Substitutions in a minibinder against a Roadblock/LAMTOR2 domain

The surface this binder covers consists of a helical face and a neighbouring loop that runs into a strand. The face has a hydrophobic middle of leucines and valines, with charged side chains toward either end. It belongs to the target, a Roadblock/LAMTOR2 domain-containing protein from Nitrososphaera.

Target sequence: MAEAKQFCADVLALDPSIRFAGVADSTGMSVHFVYRDGLVPLLSQEETVKSMLQAVLRSGTRVTLENKLGECAYTLSLYKKVKRVTIPLRPPTTSRPNAILMISLDANVNHDAVIDGKVMPFLQQARLEL

Starting binder, 87 residues: SVKKEIREYVKEILKELGVKVKSEEDFKEKAKYYAKNFPVVKRLLLIEMKQLVKENNLSPEEIKELGKELEYLEELFDEVEEAVANQ

Predicted complex (target, then binder):
């Protein structure tokens, strides 16, 4: 709980273009998120929770393809006002994700630079520390 | 109608899960099963139901009537009713 919120804060700190970081477990019972300081959220709190739960549902469906396609690294959705990325979070001992990380980026940022250059390496380092 | 919107949302969720529905009876059985046994489904349905109740200004009597019409989701309507009463 406090750990999940701190994890989201750590992700948020990786780049100034990150608007939002949220984590939800695969059951949908735990949802936590933080917004960049001073940001007026585009979605209400309830809309944000619903959106994250929908992403959990979709992530579960994608897992069924992984024995043929390999592990899904992340998905990207491009909106006019925001870029959204959903990343499966996988325990060190298994390839099956137990959570998702959702990130919202400023619309005009080079998302490859942020996600591949900063977020994914951070996640790989965090996985190795335990 | 709110009834129709809830029903269509359940169909969307089942479709997203890759669940095939063979008949109306099968639909009701699967809707009840997933709402009871999959917390993410239950939580999504509750959020949508509360949102629709609020957007349409449904009275407690109208919420009870919806629960009777959508009996396969009855347990969820008990929670919706409780949530509205606590506002």
């Amino acid at each position: 709980m406090a750990e999940a919120k701190q994890f989201c804060a750590d992700v948020l700190a990786l780049d100034p273009s990150i608007r939002f970081a949220g984590v939800a477990d695969s059951t949908g019972m735990s949802v936590h998120f933080v917004y960049r300081d001073g940001l007026v959220p585009l979605l209400s709190q309830e809309e944000t929770v619903k959106s994250m739960l929908q992403a959990v549902l979709r992530s579960g469906t994608r897992v069924t393809l992984e024995n043929k396609l390999g592990e899904c690294a992340y998905t990207l959705s491009l909106y006019k006002k925001v870029k959204r990325v959903t990343i499966p979070l996988r325990p060190p001992t298994t390839s099956r994700p137990n959570a998702i990380l959702m990130i919202s980026l400023d619309a005009n940022v080079n998302h490859d630079a942020v996600i591949d250059g900063k977020v994914m390496p951070f996640l790989q380092q965090a996985r190795l520390e335990l | 109608s709110v009834k129709k919107e809830i029903r269509e949302y359940v169909k969307e969720i089942l479709k997203e899960l890759g669940v095939k529905v063979k008949s109306e009876e099968d639909f009701k059985e699967k809707a009840k099963y997933y709402a009871k046994n999959f917390p993410v489904v239950k939580r999504l349905l509750l959020i949508e139901m509360k949102q629709l109740v609020k957007e349409n200004n449904l009275s407690p009597e109208e919420i009870k009537e919806l629960g009777k019409e959508l009996e396969y989701l009855e347990e969820l309507f008990d929670e919706v009713e409780e949530a509205v009463a606590n506002q």

At the start, the binder's first helix meets target L57, R58 and T61, while its third helix stretches from the target loop around T27, across L53, to K50 and E46. All structures and binding changes here come from computer prediction, with nothing measured at the bench. Each round alters the best binder so far, called the incumbent, and is judged against it.

1. V40H and I47H place two histidines in the third helix. V40 shares a backbone hydrogen bond with target T27 and rests on L53 and V56, while I47 lies against target E46 and K50. The variant is predicted to bind far worse. It has no reliable docked position; polar rings may fit this surface poorly, but either could be responsible.

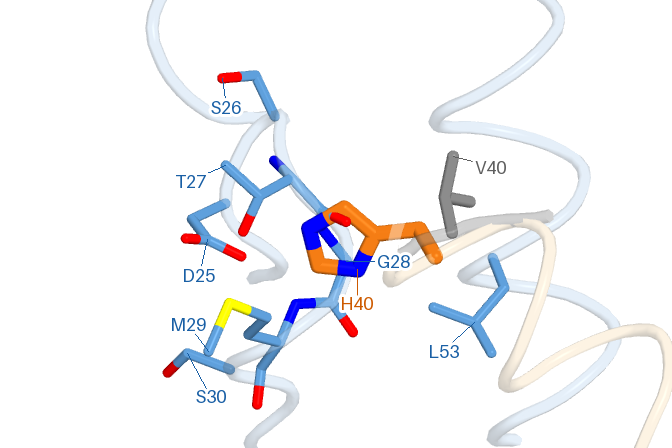
V40H is overlaid on the starting pose near target T27, G28 and L53, with the old side chain gray, the new one orange and target residues blue. Here and below, any dashes link polar atoms that lie close in one sampled model; the discussion ignores those that don't recur across predictions.

2. Y9E replaces a first-helix tyrosine that grazes target K50 and Q54, and I47V trims the isoleucine lying on target E46 and K50. The pair comes out ahead in the prediction and becomes the incumbent. E9 forms a salt bridge with target K50, while V47 only brushes target V49, K50 and L53. Binder E16 loses its hydrogen bond to target T61, and P39 its contact with target M29. The new charge pair is the likeliest benefit, though it is not tested alone.

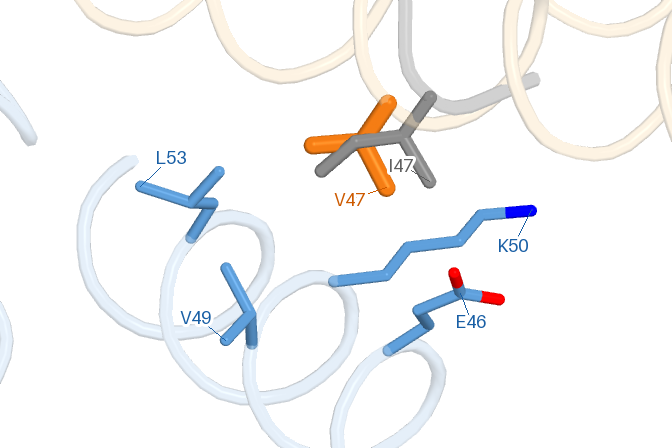
I47V is shown with target E46, V49, K50 and L53.

3. E16L removes the charge from a first-helix residue resting on target L57 and R58, and V47Y enlarges the valine near target V49, K50 and L53. Predicted binding is worse, so neither is kept. L16 touches target Q54 and L57, and Y47 meets target E46 and K50, hydrogen bonding to the E46 backbone. Losing an acid beside target R58 may outweigh the added contacts.

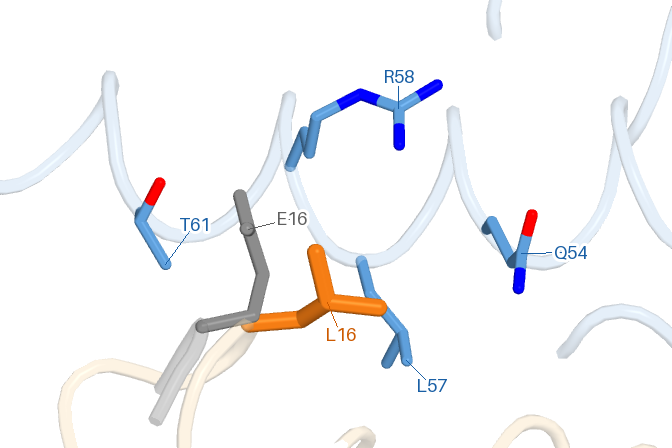
E16L appears beside target Q54, L57 and R58.

4. V40A shortens the residue that bonds to target T27 and touches V56, while E71G alters a binder loop with no lasting target contact. This design falls far behind in the prediction. A40 keeps the backbone bond but loses target V56, and a few contacts appear elsewhere. Lost packing or a more flexible loop could be the cost.

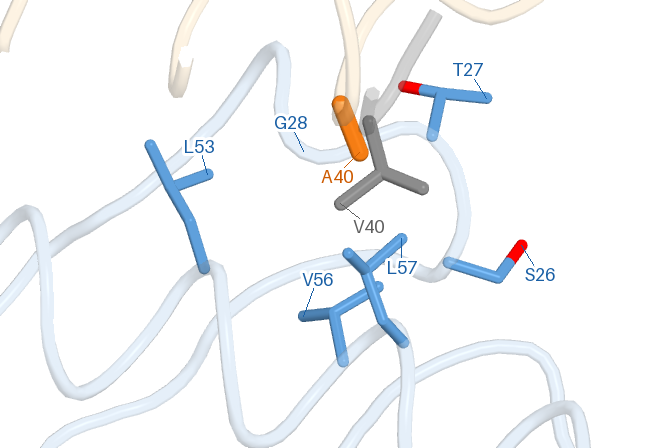
V40A is shown near target T27, L53 and V56.

5. V40M lengthens the side chain beside target T27 and V56, and E48Q neutralizes a third-helix glutamate paired with target K50. The result is predicted to bind much worse. With no dependable model of the complex, crowding at the target loop and loss of the salt bridge remain guesses.

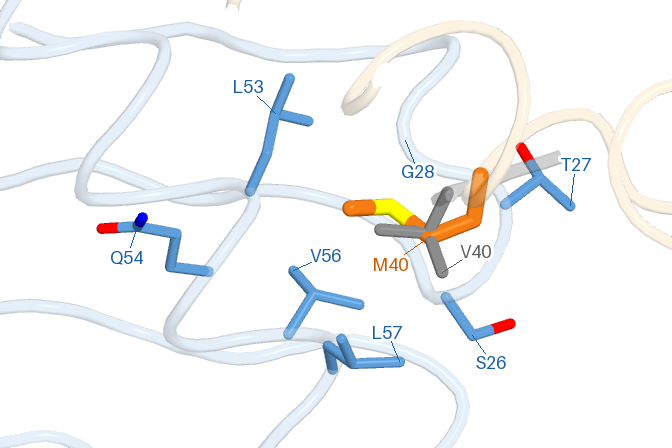
V40M is drawn among target T27, L53, V56 and L57.

6. P39N, V41L and E48G all fall in the third helix, where P39 rests on target T27, V41 grazes target L57 and E48 pairs with target K50. The trio comes out far behind in the prediction. Its placement is uncertain. Proline often suits the start of a helix and glycine tends to loosen the middle, so the helix itself may suffer.

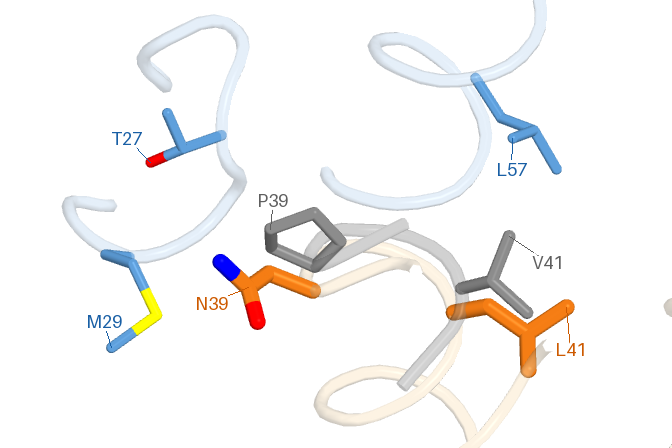
P39N and V41L appear with target T27, M29 and L57.

7. V41L is now paired with L44M. V41 lies at the edge of target L57, and L44 sits against target L53 and Q54. The prediction is for far worse binding, and no trustworthy arrangement emerges. This central patch may be sensitive to shape even when the side chains stay hydrophobic.

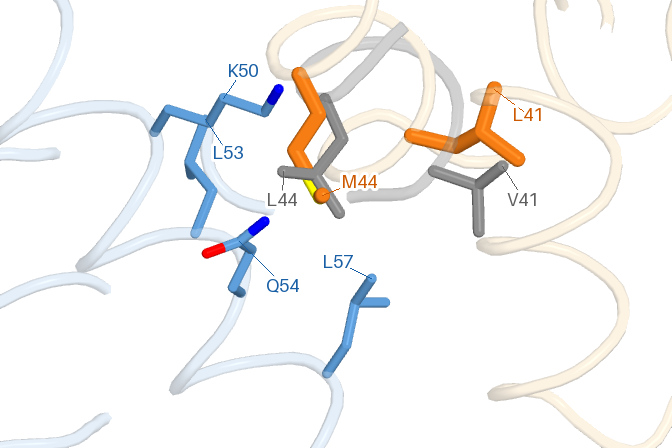
L44M and V41L are shown against target K50, L53, Q54 and L57.

8. E16S shortens the residue on target L57 and R58, and L44V the one on target L53 and Q54. Together they are predicted to bind far worse. The binder cannot be placed with confidence. Valine has less reach than leucine and favors helices less, while serine gives up the charge near target R58; either could matter.

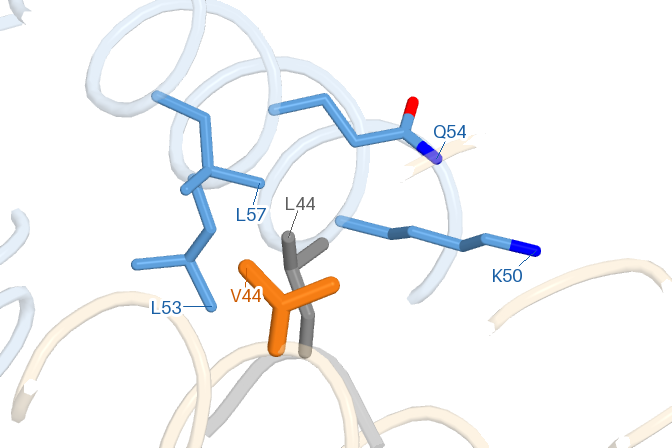
L44V faces target K50, L53, Q54 and L57.

9. E16D, S23G and V40A arrive together. E16 contacts target L57 and R58, S23 is a loop residue with no steady partner on the target, and V40 meets target T27 and V56. The variant lands far behind in the prediction, leaving the round 2 design as incumbent. There are no reliable contacts to show which substitution is responsible.

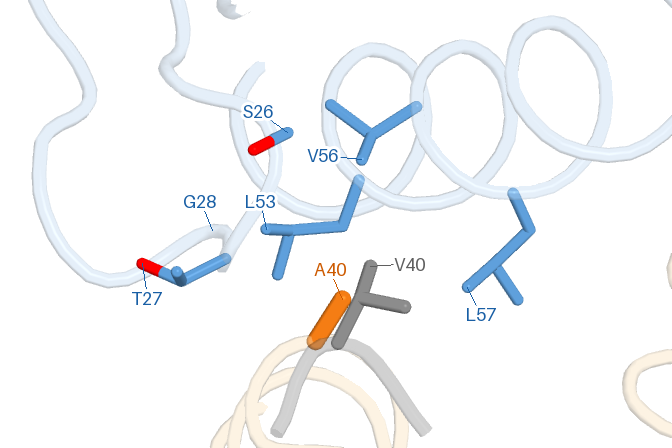
V40A is drawn beside target T27, G28 and V56.

10. E16D, at the position touching target L57 and R58, is combined with F27L in the second helix and Q51M in the third. Neither F27 nor Q51 has a steady target contact. This design is predicted to bind better, and all three substitutions carry forward. D16 keeps its packing and adds a salt bridge to target R58, while M51 reaches target E46 and E47. L27 stays off the interface, and binder R43 loses contact with target L53. Both the salt bridge and the wider footprint plausibly help.

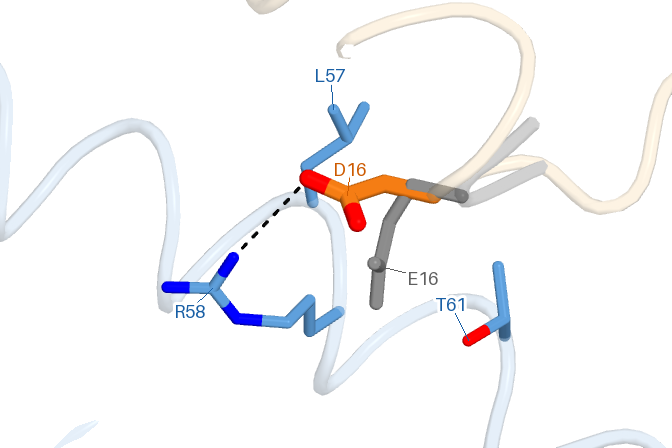
E16D is shown with target L57, R58 and T61.

11. L17M changes a first-helix leucine lying on target L57, and V47Y a valine now resting on target K50. The prediction puts the pair far behind. M17 still touches target L57, but Y47 meets target V49 instead of K50, and binder M51 loses target E46. Both variants carrying Y47 fare worse, which suggests the ring is too bulky, although it is never tried alone.

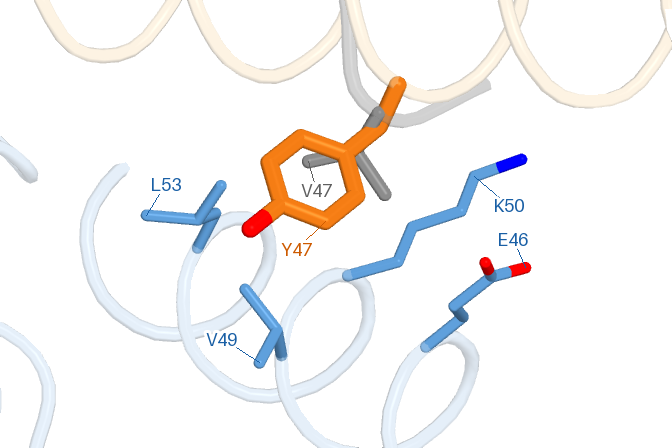
V47Y appears among target E46, V49, K50 and L53.

12. F38N, a single substitution, replaces a phenylalanine in the loop before the third helix that makes no lasting target contact. It comes out ahead in the prediction and joins the incumbent. N38 only skims target L57, so contacts do not explain the gain. Asparagine often caps the start of a helix and may steady this one.

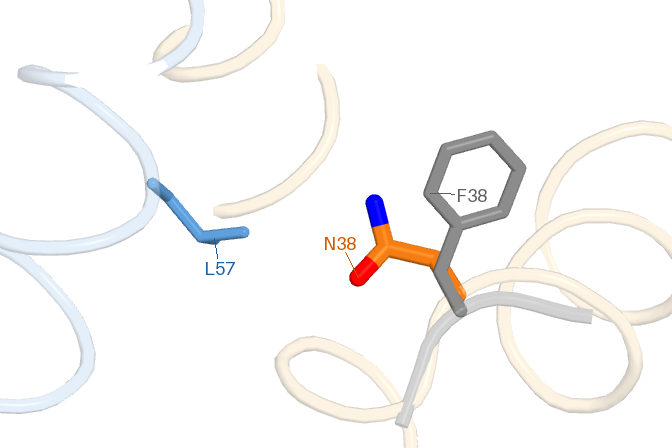
F38N is shown near target L57.

13. V40A shrinks a valine now nestled among target T27, L53, V56 and L57, and E48I replaces a glutamate salt-bridged to target K50. The combination is predicted to bind better and is kept. A40 restores the backbone hydrogen bond with target T27, and I48 lies along target K50. Binder M51 gains target E47 and K50, and L17 gains a backbone hydrogen bond to target T61. With E9 already pairing with the lysine's charge, isoleucine may usefully cover its hydrocarbon stem. Given rounds 4 and 9, the fate of an A40 design seems to depend on the other substitutions present.

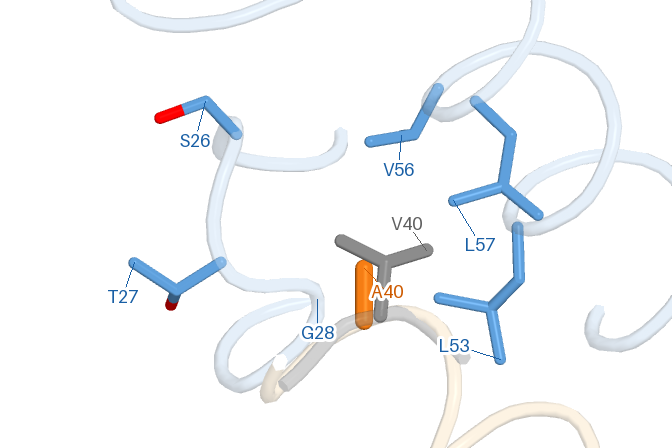
V40A sits by target T27, L53, V56 and L57.

14. E9D shortens the acid paired with target K50, and D16E lengthens the one that pairs with target R58 and bonds to T61. Although both charges are preserved, predicted binding is far worse. D9 scarcely reaches target K50, whereas E16 keeps its salt bridge and adds target Q54. Binder L17 loses its bond to target T61. Insufficient reach at position 9 is the likelier cause.

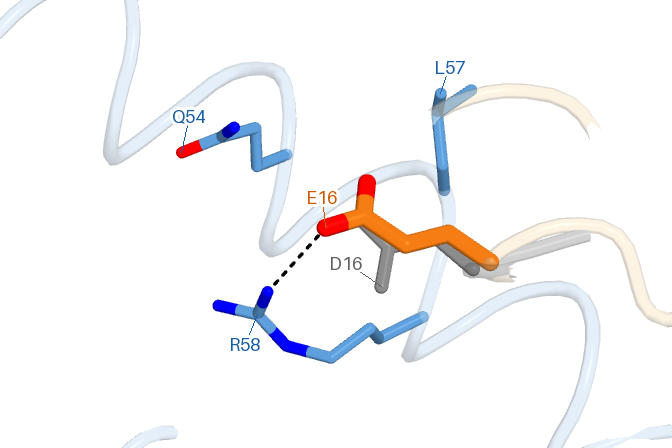
D16E is drawn with target Q54, L57 and R58.

15. L17V and V41Y alter two residues that rest on target L57, with L17 also bonding to target T61. The variant comes out behind in the prediction. V17 retains both interactions, but Y41 makes only glancing contact with target L57. Looser packing around that leucine may be the cost.

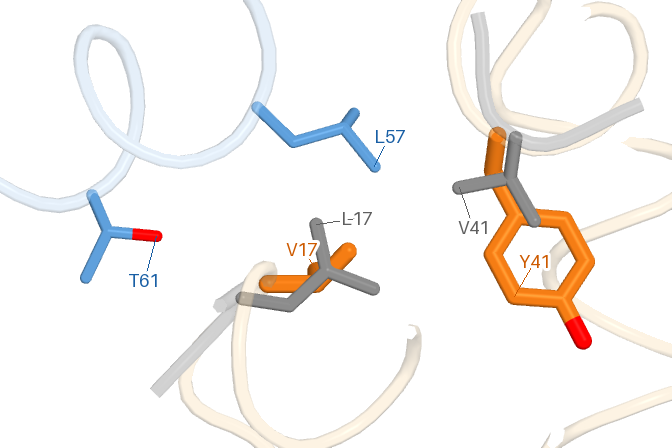
L17V and V41Y are shown with target L57 and T61.

16. D16V replaces the aspartate engaging target R58 and T61. R43N shortens a third-helix arginine that hydrogen bonds to the backbone of target G28 and M29 and leans on L53. The design is predicted to bind worse. V16 touches target L57 and R58 without a salt bridge, and both bonds to target T61 disappear. N43 bonds to the target T27 backbone and touches G28. The loss of polar contacts at either site could account for the decline.

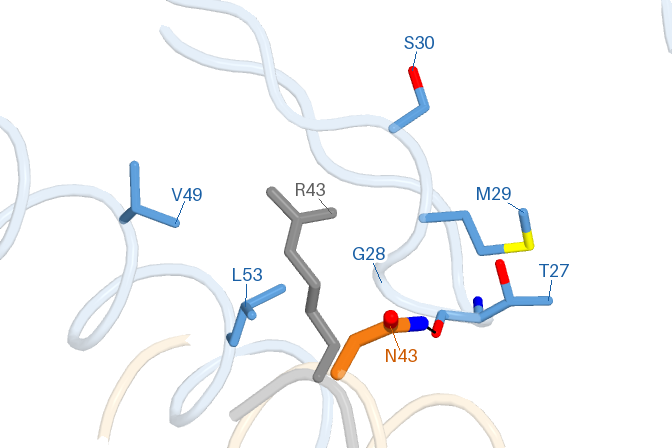
R43N appears near target T27, G28, M29 and L53.

17. D16V is paired with L17F. D16 forms the salt bridge with target R58, L17 lies on target L57, and both bond to target T61. This variant finishes behind the incumbent in the prediction. V16 contacts target L57 and R58, and F17 contacts target L57 and T61, but the salt bridge and both hydrogen bonds are gone. Hydrophobic contact apparently does not make up for them.

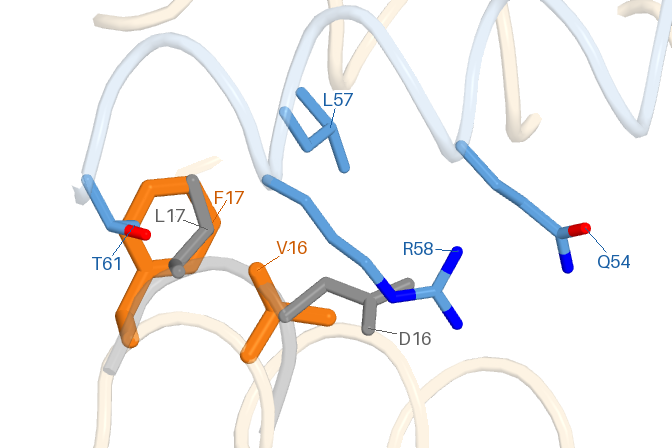
D16V and L17F are drawn beside target L57, R58 and T61.

The best design overall is the incumbent from round 13, carrying Y9E, E16D, F27L, F38N, V40A, I47V, E48I and Q51M. It is predicted to bind far better than the starting binder, and its interface is modelled with confidence.

Final binder: SVKKEIREEVKEILKDLGVKVKSEEDLKEKAKYYAKNNPAVKRLLLVIMKMLVKENNLSPEEIKELGKELEYLEELFDEVEEAVANQ

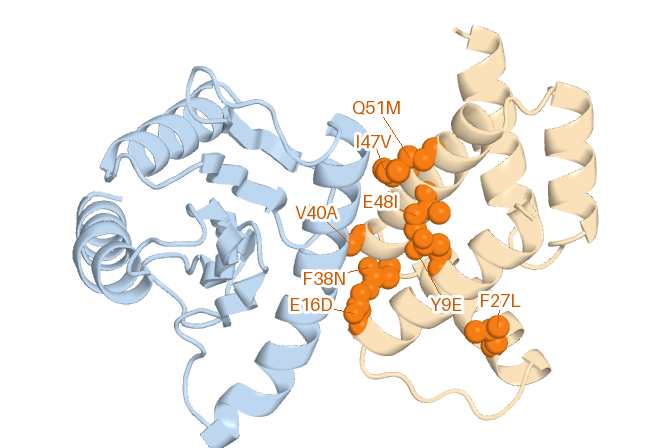
The whole final complex is shown with the target pale blue, the binder pale orange and the side chains that differ from the start as orange spheres.

The predictions favor a binder that covers the target's hydrophobic middle and matches the charges around it. In the first helix, that means a glutamate at position 9 long enough to reach target K50, an acid at 16 for target R58, and backbone hydrogen bonds linking positions 16 and 17 to target T61. Aliphatic binder residues L17, V41 and L44 surround target L57, with L44 also covering target K50, L53 and Q54.

At the target loop, the favored design has N38 leading into P39 and a small residue at 40, both against target T27, while R43 bonds to the backbone of target G28 and M29. Farther along, nonpolar V47, I48 and M51 gather around target K50, and binder K54 pairs with target E46.

The predictions argue against a shorter acid at binder position 9, an uncharged residue at 16, bulky side chains at 40, 41 or 47, and replacement of L17, R43 or L44. These cautions are tentative, because each comes from substitutions made in combination.